The target is a bacterial 4-carboxymuconolactone decarboxylase.

Target sequence: MSNDKSDNVFFDLGLQVRKEVLGAAYVDNTLNQSSDFDREFQRWITSTAWGAIWGRTELSLRDRSLITITQLASLGNLEELALHLRATKNTGLSKSDVKEALMQVGVYSGVPAANAAFRIAKKVFEEMED

Starting nanobody, numbered sequentially along the chain: QVQLVESGGGLVQAGGSLRLSCAASGSTSNIFLMGWYRQAPGKQRELVAAILGRGRAVYGDFVKGRFTISRGNAKNTVYLQMNSLSVEDTAVYYCAAMDMKSLDDPLVYWGQGTQVTVSS

Backbone model:
Amino acid sequence: MSNDKSDNVFFDLGLQVRKEVLGAAYVDNTLNQSSDFDREFQRWITSTAWGAIWGRTELSLRDRSLITITQLASLGNLEELALHLRATKNTGLSKSDVKEALMQVGVYSGVPAANAAFRIAKKVFEEMED
Amino acid sequence: QVQLVESGGGLVQAGGSLRLSCAASGSTSNIFLMGWYRQAPGKQRELVAAILGRGRAVYGDFVKGRFTISRGNAKNTVYLQMNSLSVEDTAVYYCAAMDMKSLDDPLVYWGQGTQVTVSS
């Protein structure tokens, strides 16, 4: 691991932002279960995606969460979508906000993508209520 | 081109409180983040708290609600209120500031550090 002070600061910031958005337990488990195969990639996304982008304050965590959910739904990345739907409890999006976002996906990305996203959102929100 | 000056460290009994301050001077217009790291003997430097440009704060896991970072009015000054201190909090506390002029080459500035010693 590099001892470059700038690399450490992005990673440190990114780790805390990632935990705030996705939940500390999830992030700790993900990083603890990484192996030599993917450890460097996991540290890189923590620094870049979470530190350098999600850490920026020009948009709120709520706004970034909303953008992310619509992108994942539109692209059909359903496992990552489920993760970010669970994150809404931390980022300040309501179920109503998500509903409106997925309706937008239906208009601009197509009904099949929105249907799949609605199915995942229903399942995730039911699990979160339990 | 940024200078950081810490103050407020010292000796305190377990359960006590301290307030650290850090003032930035020089070319401060591009500072994205200001915050605090600490380093105990034989350990690596670790993030305590940081505050970003619009006031959003992040904390290291060990803080557990005991510390609060805040920004001073109108100035590039940050404060760290440390409550419920324990001997494990004994360390040199360093102010840090990050200039995010470029995503590929951020600059990090460090203060000289202020000693915090918590006695049992």
């Amino acid at each position: 691991m590099s001892n470059d002070k700038s690399d450490n600061v992005f990673f440190d910031l990114g780790l805390q932002v990632r935990k705030e958005v996705l939940g500390a337990a999830y992030v700790d488990n993900t990083l603890n279960q990484s192996s030599d195969f993917d450890r460097e990639f996991q540290r890189w996304i923590t620094s870049t995606a979470w530190g350098a982008i999600w850490g920026r304050t020009e948009l709120s965590l709520r706004d970034r969460s909303l953008i992310t959910i619509t992108q994942l739904a539109s692209l059909g990345n359903l496992e990552e979508l489920a993760l970010h739907l669970r994150a809404t409890k931390n980022t300040g999006l309501s179920k109503s906000d998500v509903k409106e976002a997925l309706m937008q996906v239906g208009v601009y990305s197509g009904v099949p993508a929105a249907n799949a996203a609605f199915r995942i959102a229903k399942k995730v929100f039911e699990e979160m209520e339990d | 081109q940024v200078q950081l000056v810490e103050s407020g460290g010292g000796l305190v009994q377990a359960g006590g409180s301290l307030r650290l301050s850090c003032a930035a001077s020089g070319s401060t217009s591009n500072i994205f983040l200001m915050g605090w790291y600490r380093q105990a003997p034989g350990k690596q430097r670790e993030l305590v708290a940081a505050i970003l440009g619009r006031g959003r704060a992040v904390y290291g896991d060990f803080v557990k609600g005991r510390f609060t970072i805040s920004r001073g009015n109108a100035k590039n000054t940050v404060y760290l209120q440390m409550n419920s201190l324990s001997v494990e909090d004994t360390a040199v506390y360093y102010c840090a500031a990050m200039d995010m002029k470029s995503l590929d080459d951020p600059l990090v500035y460090w203060g000289q550090g202020t000693q915090v010693t918590v006695s049992s």

All structures and binding effects described here are computed predictions, not experimental measurements.

## Round 1: Position 54

Against the target, R54D makes for a better predicted binder. In the binder's CDR2 loop, Arg54 rests against target Thr57 and hydrogen-bonds to its backbone. Aspartate keeps the contact but loses the bond, while binder Pro106 gains a contact with target Ser6. These changes do not readily explain the improvement. R54D is carried forward.

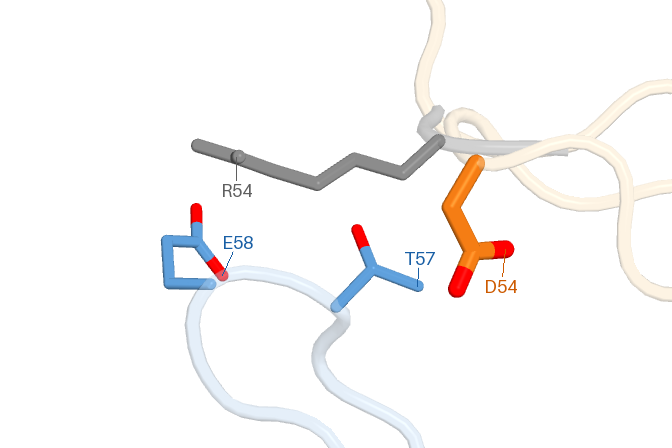
R54D beside Thr57 and Glu58, with the old side chain in gray, the new one in orange and target residues in blue. Here and below, any dashes link polar atoms that lie close in one sampled model; a bond that most other predictions lack is treated as absent in the text.

## Round 2: Position 106

In the P106S variant, predicted binding is about as strong as in the running best. Pro106 in CDR3 lies against target Ser6 and Phe10, which serine only grazes, so the proline's packing seems dispensable. The mutation is set aside.

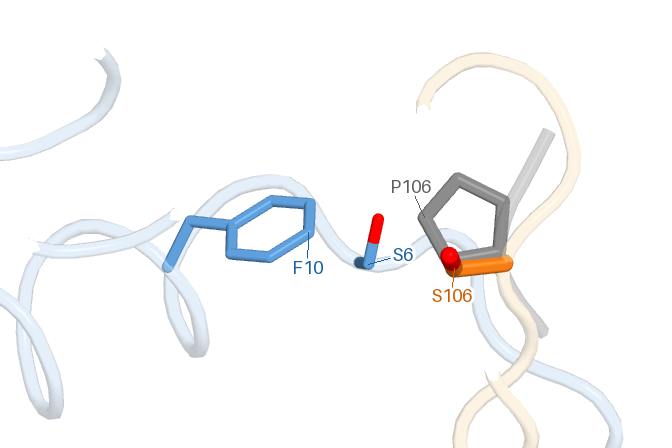
P106S with target Ser6 and Phe10.

## Round 3: Positions 32, 54 and 59

Computed for F32Y/D54L/Y59Q: much weaker binding. Beforehand, Phe32 in CDR1 contacts target Leu13 and Arg56, Asp54 meets target Thr57, and Tyr59 in CDR2 brushes target Gln16. The variant cannot be placed reliably on the target, so its contacts offer no explanation. It is dropped.

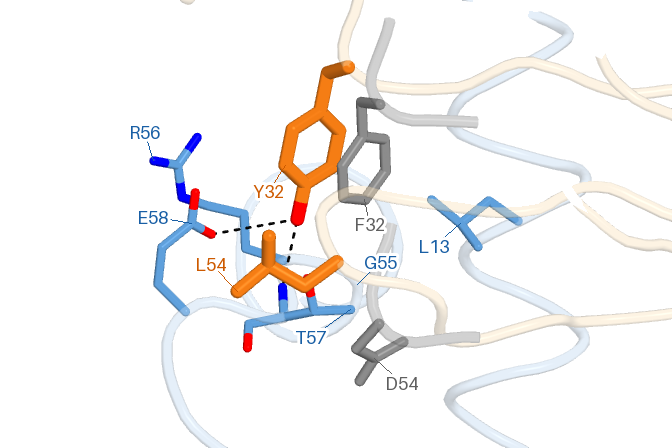
F32Y and D54L with target Leu13, Gly55, Arg56, Thr57 and Glu58.

## Round 4: Positions 33, 56 and 59

Grafting L33A/R56G/Y59S onto the running best greatly loosens its modelled grip. All three side chains shrink, including binder Leu33, which sits against target Leu13, and binder Arg56, which reaches target Leu61. Lost packing is a plausible cause, but the variant's position is too uncertain to confirm it. None of these mutations is kept.

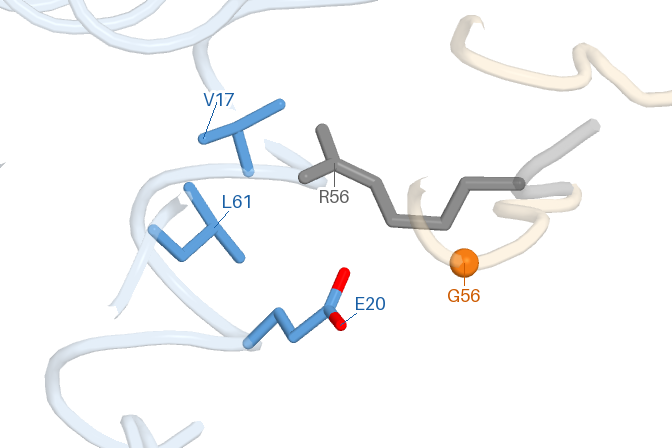
Binder mutation R56G with target Val17, Glu20 and Leu61.

## Round 5: Position 107

With L107N in place, the binder is predicted to hold the target much as before. Neither leucine nor asparagine makes a lasting contact from this CDR3 position, which may explain the tolerance. Binder Leu103 picks up target Arg56 without evident benefit, and the running best stands.

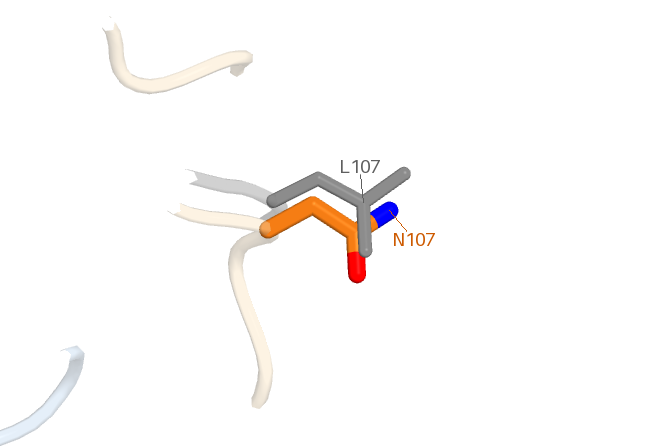
L107N, with no target residue near enough to be drawn.

## Round 6: Positions 53, 106 and 107

G53R/P106S/L107N makes for a better predicted binder against the target. Gly53 has no steady contact, and Arg53 only skims target Thr57. Ser106 trades proline's packing for a light touch on target Ser6 and Phe10, and Asn107 just reaches that same serine. Elsewhere, binder Leu33 gains target Val9, and binder Leu103 gains target Ile53.

P106S and L107N are each neutral alone, which hints at G53R, but the benefit could also depend on the combination. All three join the running best.

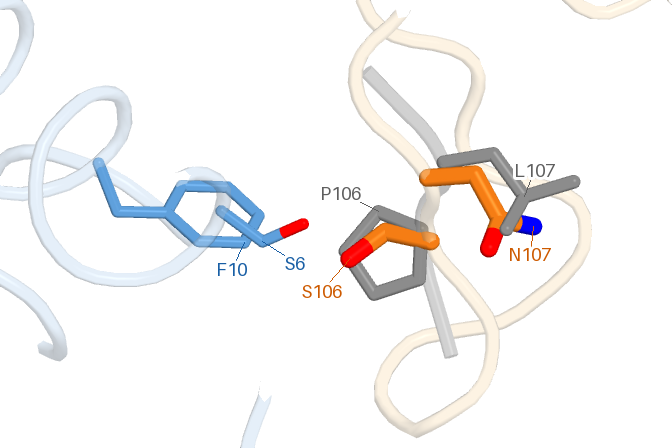
P106S and L107N with target Ser6 and Phe10.

## Round 7: Positions 52, 53 and 103

In the L52Q/R53K/L103Y variant, modelled binding is far weaker than in the running best. Binder Leu52 spans target Leu13 and Thr57, Arg53 is peripheral, and Leu103 leans on target Ile53. A polar glutamine or a bulky tyrosine may suit these leucine sites poorly, though no trustworthy structure emerges to check this. The variant is discarded.

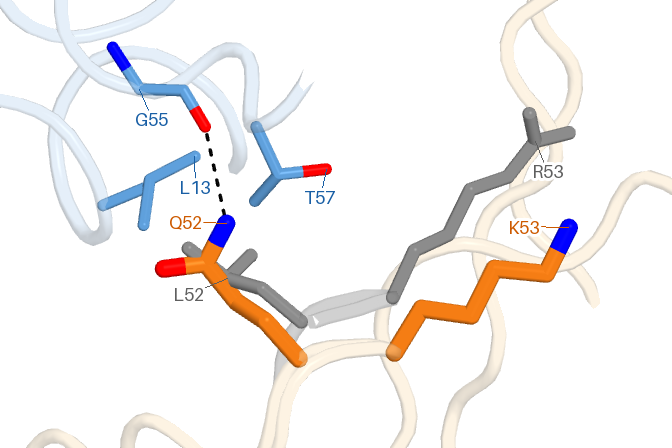
L52Q and R53K with target Leu13, Gly55 and Thr57.

## Round 8: Positions 58, 98 and 107

Computed for V58Y/M98L/N107Q: tighter binding. Val58 in CDR2 contacts target Leu13 and Gln16. Tyrosine keeps both, extends along the target helix to Val17 and Glu20, and hydrogen-bonds to that glutamate. In CDR3, Leu98 covers target Val9 and Phe10 as methionine does, while position 107 shifts its faint contact from target Ser6 to Asn3. Binder Leu52 also gains target Gly55.

Tyrosine's broad ring and polar tip offer the most visible explanation, although no variant isolates their effect. All three mutations are carried forward.

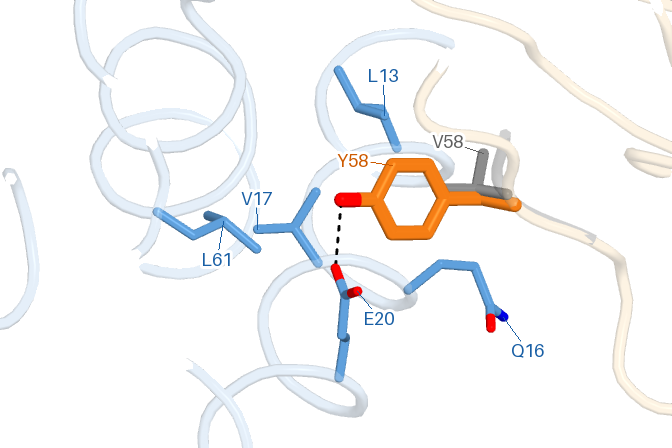
V58Y with target Leu13, Gln16, Val17, Glu20 and Leu61.

## Round 9: Position 108

Adding V108Y to the running best sharply loosens its predicted grip. Val108 in CDR3 nestles against target Ser6 and Val9. Tyrosine retains only Val9, and binder Leu52 loses target Gly55. The ring is probably too large to sit against this part of the helix as valine does. Val108 stays.

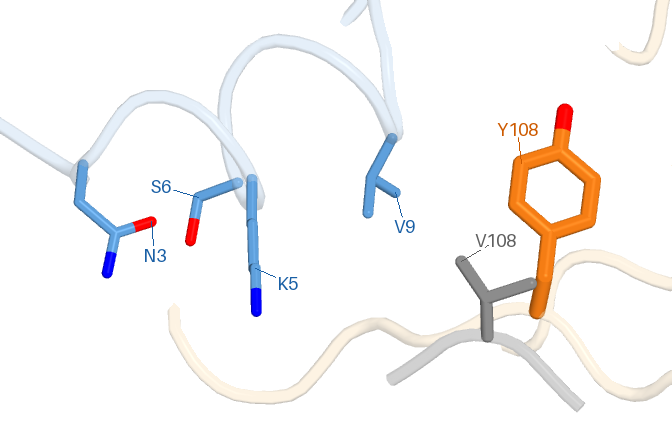
V108Y with target Asn3, Lys5, Ser6 and Val9.

## Round 10: Position 107

Once Q107K is introduced, the binder is expected to bind about as before. Glutamine grazes target Asn3, and lysine grazes target Ser6. With so little contact, the added positive charge appears to matter little. The running best keeps Gln107.

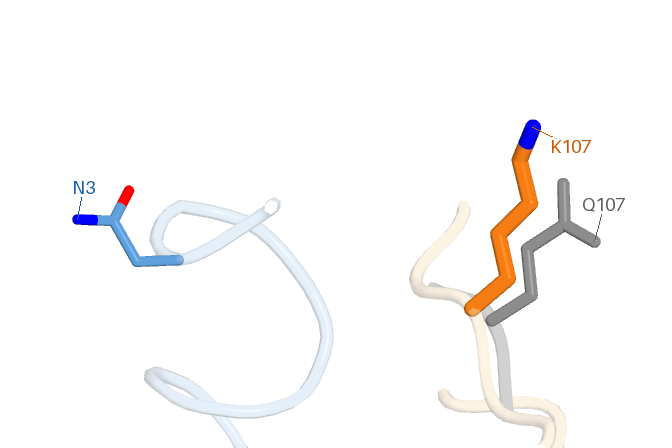
Q107K with target Asn3.

## Round 11: Positions 32, 58 and 100

Against the target, F32R/Y58I/M100E makes for a far worse predicted binder. Binder Phe32 touches target Phe10, Leu13, Gly55 and Arg56, whereas arginine keeps only the similarly charged Arg56. Of tyrosine's partners, Ile58 retains just target Gln16. Position 100 leaves target Phe10, and its new glutamate lands beside the negative target Glu58, albeit with a backbone hydrogen bond to target Arg56.

The binder also shifts, pulling its Leu52 and Asp54 off target Thr57. Charge repulsion and lost hydrophobic packing may both contribute. The variant is not kept.

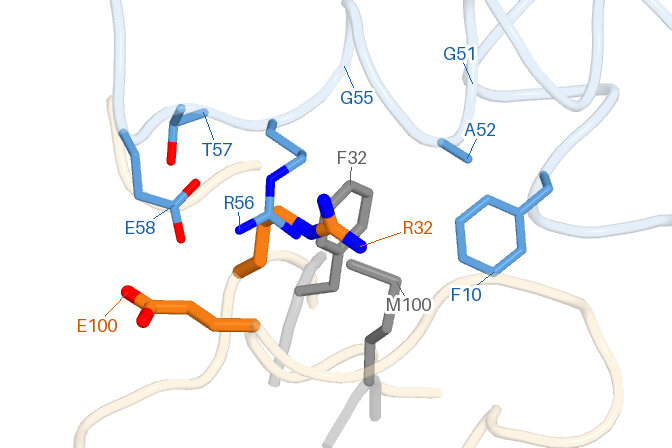
F32R and M100E with target residues including Phe10, Gly55, Arg56 and Glu58.

## Round 12: Positions 52, 58 and 106

In the L52S/Y58I/S106T variant, predicted binding is much weaker than in the running best. Serine is likely too small to replace Leu52 against target Leu13, Gly55 and Thr57, and isoleucine lacks tyrosine's hydroxyl for bonding to target Glu20. Threonine adds a methyl group where Ser106 now rests on target Phe10. With no dependable binding arrangement, the cause remains conjecture. The running best is unchanged.

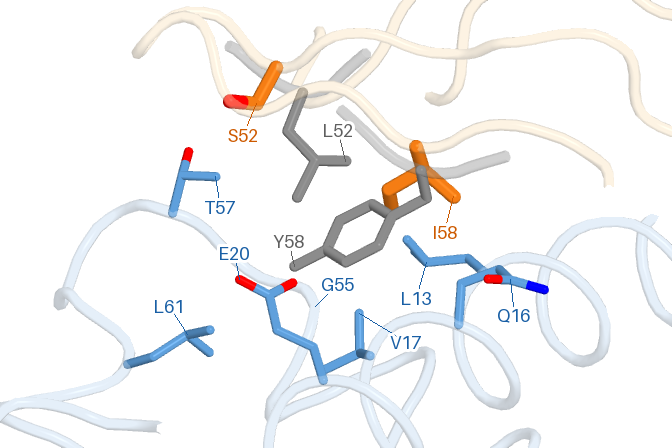
Y58I and L52S with target residues including Leu13, Gln16, Glu20, Gly55 and Thr57.

## Round 13: Positions 98, 106 and 107

Computed for L98W/S106L/Q107T: far weaker binding. Binder Leu98 covers target Val9 and Phe10, but tryptophan keeps only Val9. Leu106 preserves serine's contact with target Phe10, and Thr107 loses the faint touch on target Asn3. Meanwhile, binder Phe32 comes away from target Leu13, Gly55 and Arg56, suggesting that extra bulk in CDR3 disturbs CDR1. These mutations are dropped.

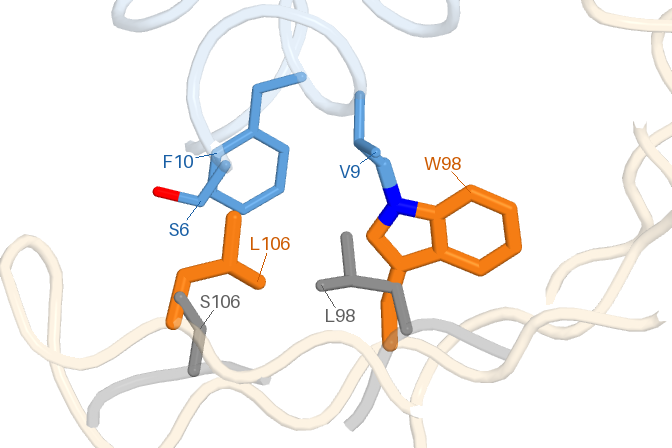
S106L and L98W with target Ser6, Val9 and Phe10.

## Round 14: Position 33

Grafting L33M onto the running best leaves its modelled grip essentially unchanged. Leucine and methionine both lie against target Val9 and Leu13, so a hydrophobic side chain of similar size apparently does the same job. Leu33 is retained.

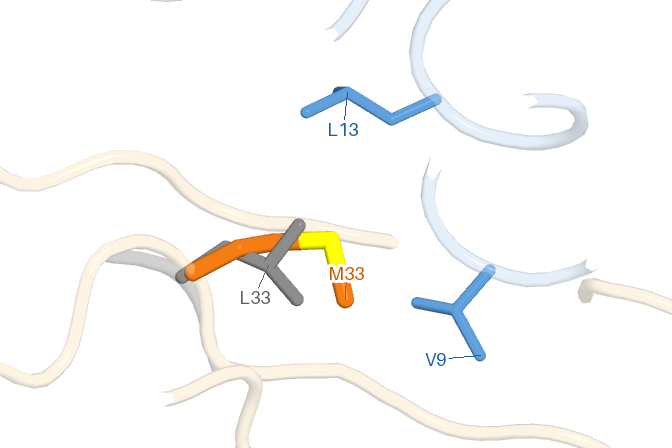
L33M with target Val9 and Leu13.

## Round 15: Positions 32, 53 and 56

With F32H/R53H/R56Y in place, the binder is predicted to bind far more loosely. His32 exchanges phenylalanine's broad packing for contact with target Thr57 and a hydrogen bond to the target's Gly55 backbone. His53 hydrogen-bonds to target Thr57, which Arg53 only skims. Binder Arg56 contacts target Leu61 and bonds to the backbone of target Arg56, whereas tyrosine merely brushes target Gln16 and Glu20.

The binder shifts, and its Leu52 and Asp54 lose target Thr57. The new hydrogen bonds seem unable to repay the lost packing, and the variant is set aside.

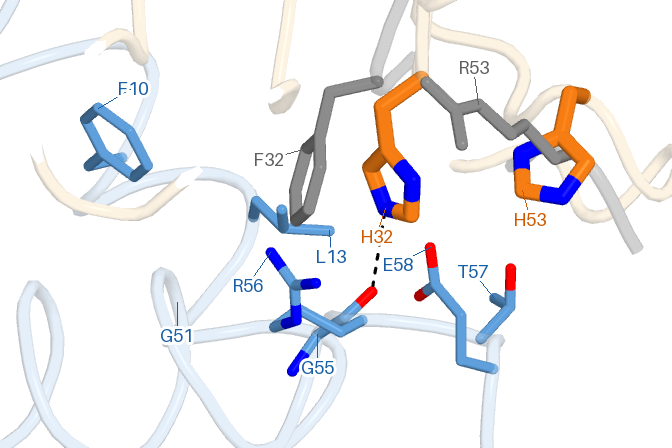
F32H and R53H with target residues including Phe10, Leu13, Gly55, Arg56 and Thr57.

## What the predictions favor

The best design overall comes from round 8 and differs from the start by G53R/R54D/V58Y/M98L/P106S/L107Q. It is predicted to bind far better than the starting nanobody, with a confidently modelled interface.

Final sequence: QVQLVESGGGLVQAGGSLRLSCAASGSTSNIFLMGWYRQAPGKQRELVAAILRDGRAYYGDFVKGRFTISRGNAKNTVYLQMNSLSVEDTAVYYCAALDMKSLDDSQVYWGQGTQVTVSS

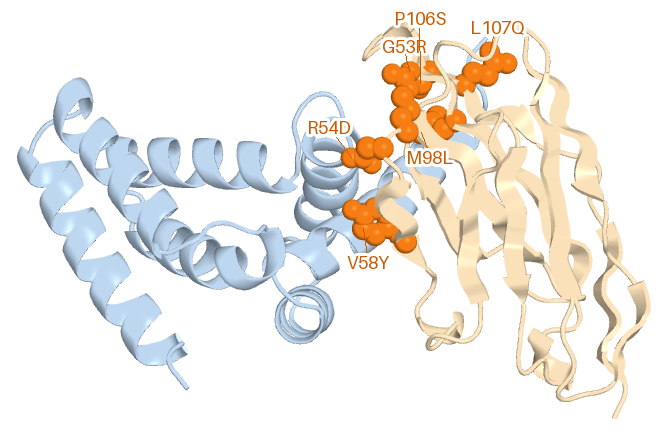
The final complex, with the target in pale blue, the binder in pale orange and side chains that differ from the start as orange spheres.

The predictions favor hydrophobic cover for the target's helical Val9, Phe10 and Leu13. The binder supplies it with phenylalanine at 32, leucine or methionine at 33, leucine at 52 and 98, methionine at 100 and a compact valine at 108.

Polar residues surround that core. Binder Tyr58 lies along the helix and bonds to target Glu20, while binder Asp54 and Arg56 meet the target's Arg56–Thr57 loop. In the framework, which is never varied, Tyr37 hydrogen-bonds to target Asp12 and Asp61 forms a salt bridge with target Lys19. Binder position 106 accepts proline or serine, and 107 tolerates several side chains.

The clearest thing to avoid is a large ring like tyrosine at binder position 108. Evidence from combined mutations also argues against polar replacements at 32 or 52, smaller residues at 33 or 58, tryptophan at 98, and like charges beside target Arg56 and Glu58.